The surface covered by the binder ran along two helices of the target, a DUF904 domain-containing protein from Croceicoccus. It was rich in leucine and methionine, with charged residues scattered among them, and a three-helix minibinder of 90 residues lay against it. All structures and binding effects described here were predicted by computation, and none was measured.

Target sequence: MAKTERLEMEGALDRLEAMLERLEKAVVQPNPAVSELKTLKVAHEAMRQKVGHALADLDVLLEEFGSHG

Starting binder sequence: SLNLSRSETSQHKLNIINLLIDAQGAAIEGLQEAGGGAEARLARRRADAVIRMSKLAIQVAKSNAAGDKKRTYELAKEMKKIALEYAKTL

Computed backbone of the complex, before any changes:
Amino acid sequence: MAKTERLEMEGALDRLEAMLERLEKAVVQPNPAVSELKTLKVAHEAMRQKVGHALADLDVLLEEFGSHG
Amino acid sequence: SLNLSRSETSQHKLNIINLLIDAQGAAIEGLQEAGGGAEARLARRRADAVIRMSKLAIQVAKSNAAGDKKRTYELAKEMKKIALEYAKTL
Repeated sequence: MAKTERLEMEGALDRLEAMLERLEKAVVQPNPAVSELKTLKVAHEAMRQKVGHALADLDVLLEEFGSHG
Repeated sequence: SLNLSRSETSQHKLNIINLLIDAQGAAIEGLQEAGGGAEARLARRRADAVIRMSKLAIQVAKSNAAGDKKRTYELAKEMKKIALEYAKTL
């Protein structure tokens, strides 16, 4: 793995972990002071689209992970 | 074909991580916008699914870096299972 690609991956994982901590806190806390103008429908559709797109990438990676070198 | 270059494989991994970061943000917004009762419970279930997928993605990355191909495959399969359940029900 090239050094630039490893640094990019490590940075992406750091951002994922940082945002994961924020989401875990949001699950256990009511947060009425951070009211958004978006409706619940808009937030749900964004989540569905992101998860759906990740499924396509997951399928490709699972074929790669399952192959033997 | 299944013969991906190392760069193409890395791009798919980055895509998944970035998509999960976006999904985390949307989950936070959904929790904040949900009123009560059924809406709040549904927002919580959606957030829990994204949390589980995100933790698995981190484990996949660590297992892959350690060279544990069997564990990496099993963890990625579990993440796909959660993502499919989400797409069907949430």

Each candidate carried one binder mutation and was compared with the baseline, the best design up to that point.

L90M, at the binder's C-terminus, left the score essentially unchanged. Methionine lay against target R48, while the backbone hydrogen bond from position 90 to target H44 disappeared.

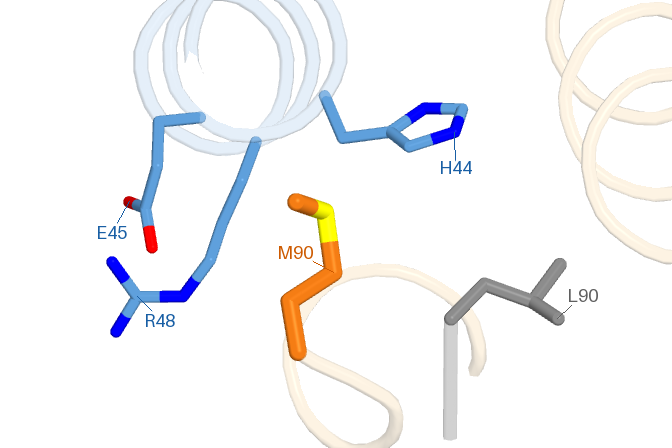
L90M near target H44, E45 and R48, with the old binder laid onto the new pose, the old side chain gray, the new one orange and target residues blue. Here and below, any dashes link polar atoms that lie close in one sampled model; the text follows the consensus of the predictions, so the two can differ.

I21G, in the first helix, was predicted neither to stabilize nor to destabilize the complex. Isoleucine had covered target R15 and L16, whereas glycine only grazed L16. New contacts elsewhere, including binder Q24 against that leucine, may have compensated.

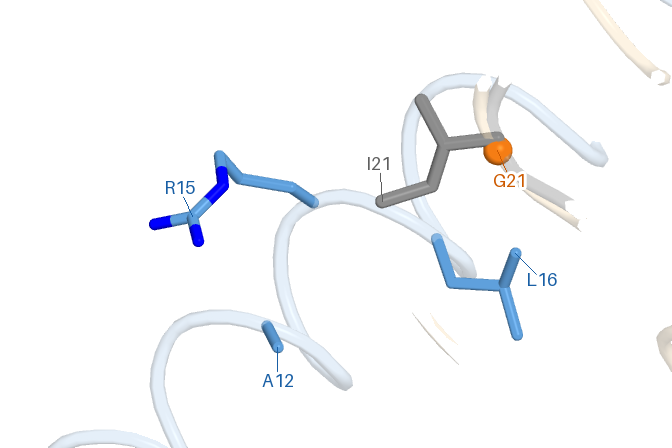
I21G with target A12, R15 and L16.

I17V, a turn earlier, scored level with the baseline. Valine, one carbon smaller, lost target M9 but kept A12, L13 and L16, which apparently sufficed.

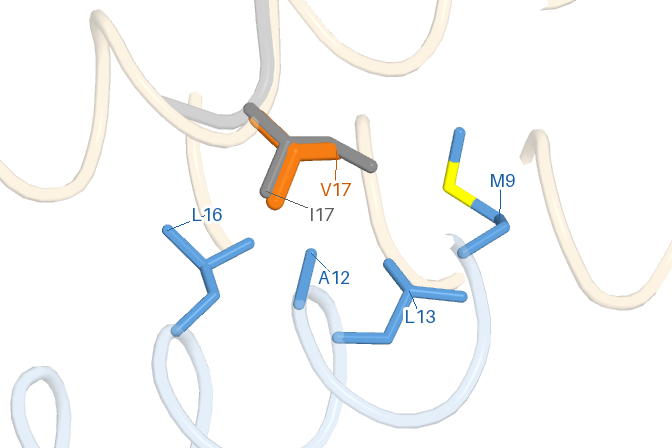
I17V among target M9, A12, L13 and L16.

In the second helix, R46Q made no appreciable difference to the score. Glutamine preserved arginine's hydrogen bond to target H44 and its packing against H44 and M47, so the positive charge seemed dispensable.

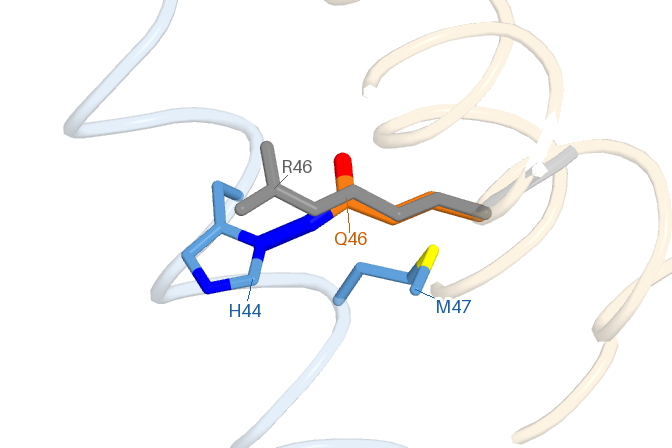
R46Q beside target H44 and M47.

The candidate with Y73G, in the third helix, was neither superior nor inferior by the score. The ring had rested on target L62, F65 and G66, which glycine scarcely reached. Binder N64 picked up a contact with target F65, perhaps offsetting the loss.

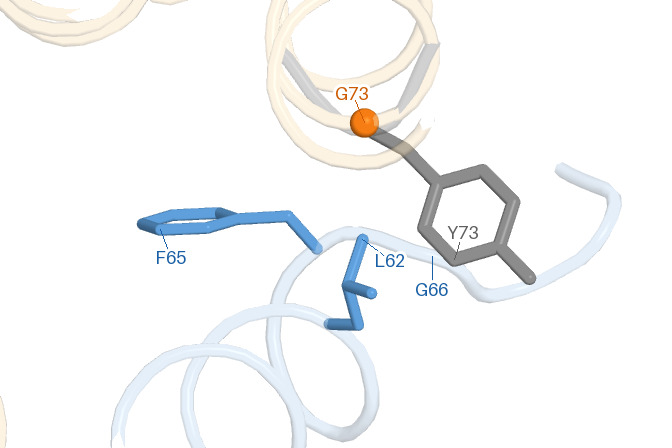
Y73G with target L62, F65 and G66.

H12R, in the first helix, had a neutral predicted effect. Arginine replaced the hydrogen bond to target D57 with a salt bridge and still lay against V60 and L61. However, binder N15 lost its own hydrogen bond to that aspartate, so one interaction may simply have been traded for another.

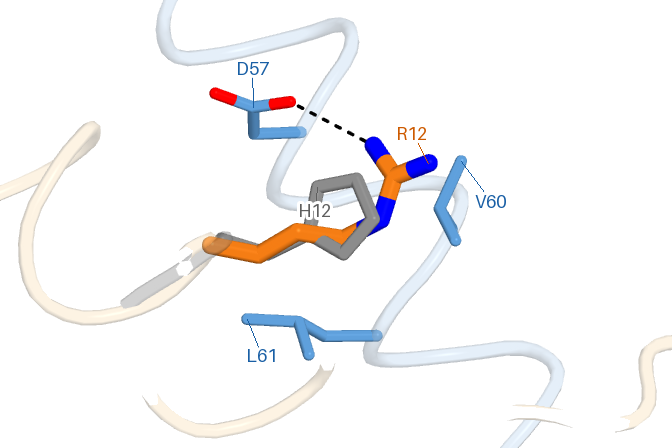
H12R facing target D57, V60 and L61.

With R44S, in the second helix, the score again held steady. Arginine had leaned on target V27, and serine found no lasting partner, suggesting that this contact contributed little. The starting design remained the baseline.

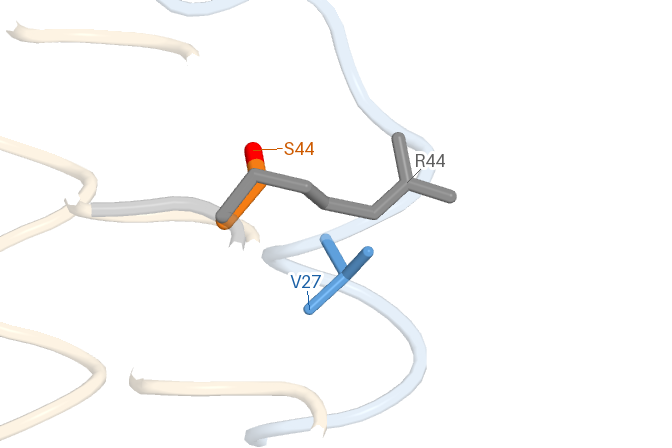
R44S and target V27.

L19F, midway along the first helix, was predicted to stabilize the complex greatly. Leucine had touched target K50, H53 and A54. Phenylalanine kept K50 and A54 but exchanged H53 for the nonpolar M47 and V51, so the larger ring probably filled a hydrophobic patch that leucine had reached only in part. Elsewhere, binder L90 settled against target M47 and R48, giving up its backbone hydrogen bond to H44. This candidate became the baseline.

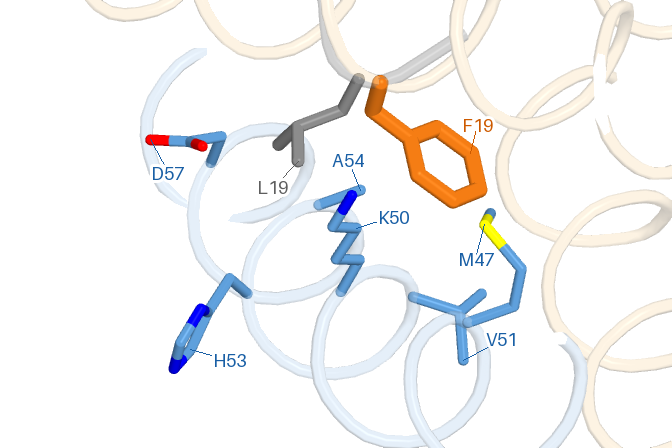
L19F with target M47, K50, V51, H53, A54 and D57.

T9N, early in the first helix, scored about the same as this new baseline. Threonine had sat against target L61, while asparagine only brushed L61, E64 and F65. The threonine contact was presumably a minor one.

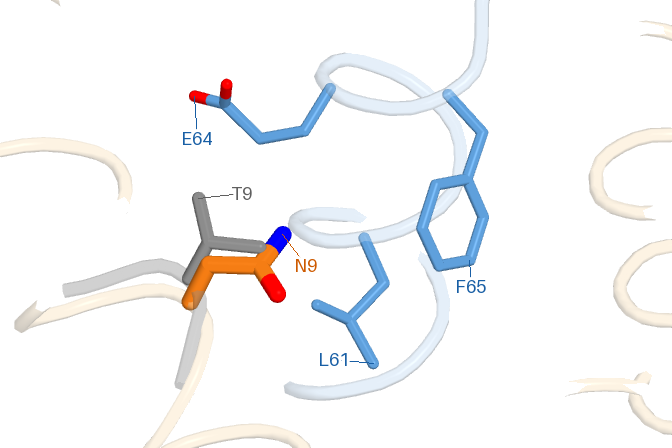
T9N near target L61, E64 and F65.

I17V, now tried alongside binder F19, brought no real change in predicted stability. Here isoleucine contacted target M9, A12 and L13, and valine contacted A12 and L16. In both backgrounds, either branched hydrophobic residue seemed adequate.

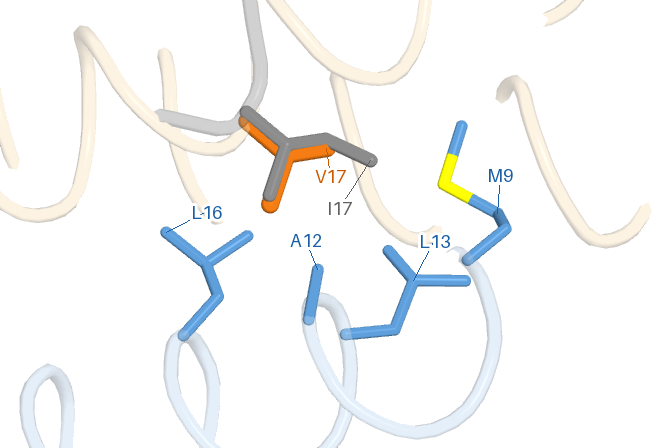
I17V with target M9, A12, L13 and L16.

K77Y, in the third helix, was on a par with the baseline by the score. Tyrosine made fuller contact with target L62, which lysine had only skimmed in this baseline, but the extra packing gave no evident benefit.

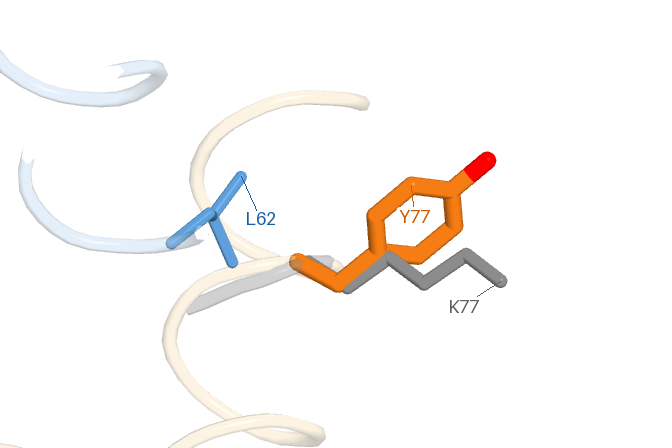
K77Y next to target L62.

Predicted stability was also little altered by I58T, in the second helix. Packing against target L16 and E17 gave way to a hydrogen bond with E17, plausibly an even exchange. The baseline still carried L19F alone.

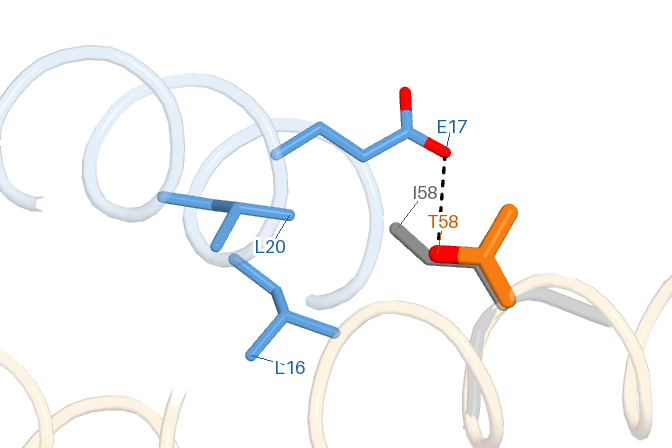
I58T with target L16, E17 and L20.

Q24A, in the first helix, was superior by the score. Glutamine had hydrogen-bonded to the backbone of target L16 while lying among M19, L20 and L23. Alanine touched only M19, and nearby packing shifted, with binder I17 and S54 gaining target L16 as binder I58 lost it. Burying an amide costs its interactions with water, and the hydrogen bond may not have repaid that cost in such nonpolar surroundings. Alanine's preference for helices could also have helped. The mutation joined L19F in the baseline.

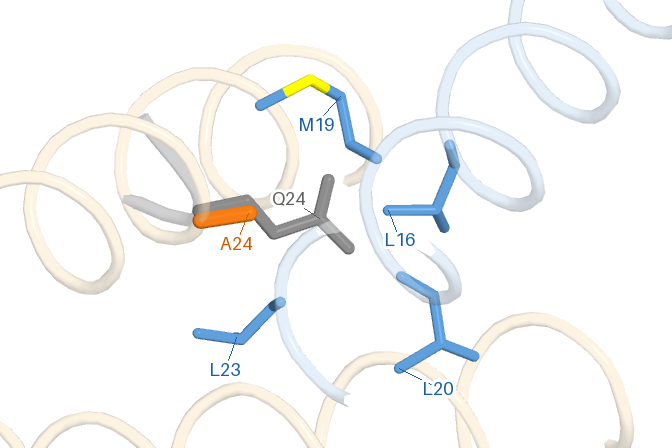
Q24A among target L16, M19, L20 and L23.

K13I, also in the first helix, was predicted to stabilize the complex further. Lysine had lain against target M9, L61 and F65, all hydrophobic. Isoleucine retained M9 and L61 without bringing a charge, which was probably a better chemical match. The binder's first residues also gained backbone hydrogen bonds with target E63 and E64, so the benefit need not have been wholly local. K13I was carried forward.

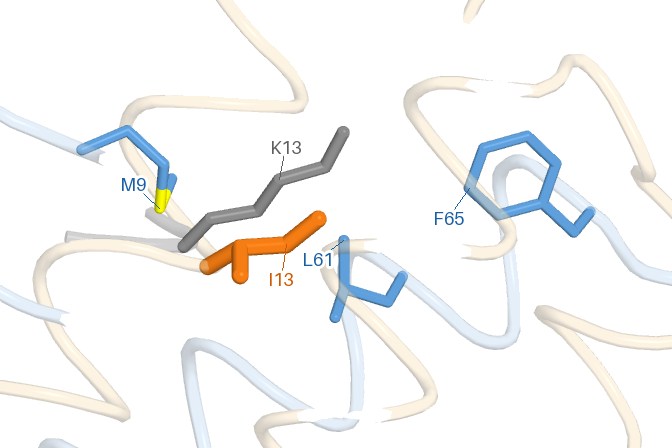
K13I with target M9, L61 and F65.

The F19D candidate was markedly inferior by the score. Aspartate lost the ring's contacts with target M47 and V51 and lay against K50, H53 and A54, as leucine once had. Although it hydrogen-bonded to the backbone of target A54, it also placed its negative charge close to target D57. Lost hydrophobic burial and charge repulsion likely acted together, and some of the binder's N-terminal hydrogen bonds disappeared as well. The baseline kept phenylalanine.

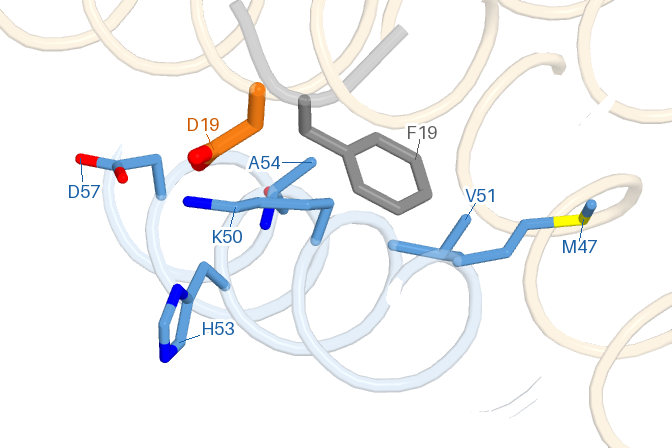
F19D with target M47, K50, V51, H53, A54 and D57.

T72I, in the third helix, left predicted stability about where it was and was not retained. Both threonine and isoleucine rested on target F65, so the more hydrophobic side chain found no additional partner.

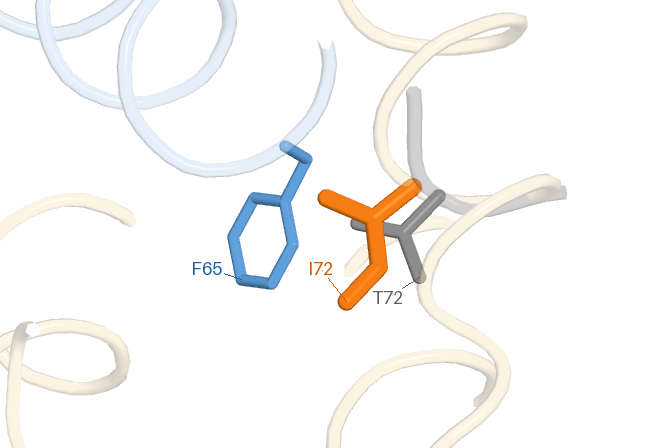
T72I beside target F65.

The best design of the series combined K13I, L19F and Q24A. It was far superior to the start by the score, and its interface was modelled with confidence.

Final binder sequence: SLNLSRSETSQHILNIINFLIDAAGAAIEGLQEAGGGAEARLARRRADAVIRMSKLAIQVAKSNAAGDKKRTYELAKEMKKIALEYAKTL

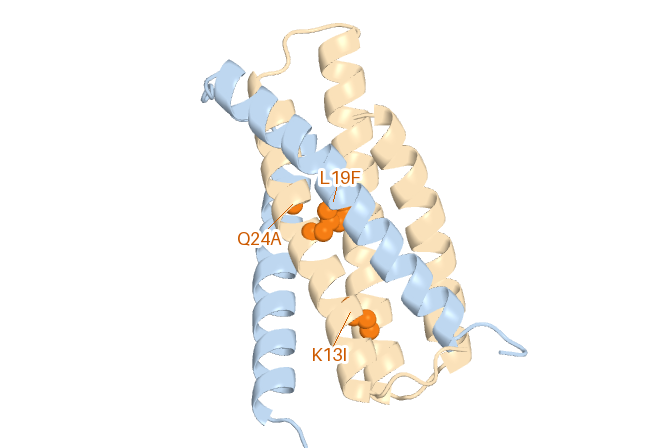
The whole final complex, with the target pale blue, the binder pale orange and the side chains changed by K13I, L19F and Q24A as orange spheres.

Against this target, the predictions favored a first helix whose side chains matched the nonpolar surface in both size and chemistry. Binder position 19 mattered most, and did best with a large aromatic residue reaching target M47 and V51. Position 13 favored a branched hydrophobic residue against target M9 and L61, and position 24 a small nonpolar one beside target M19.

The modelled interface also included binder I16 and M79 on target L58, binder I28, V50 and I51 on target L23, and binder A83 and L84 on target L55. Salt bridges joined binder D22, K55 and K80 to target K50, E24 and D59, respectively. Those binder positions were never varied, so their importance was suggested only by the structure. Binder positions 9, 12, 17, 21, 44, 46, 58, 72, 73, 77 and 90 each tolerated the single substitution tried, and neither a new salt bridge nor extra packing guaranteed a gain. The predictions argued most strongly against an acidic residue at position 19, near target D57, and more moderately against long charged or polar side chains at positions 13 and 24, even when one supplied a hydrogen bond.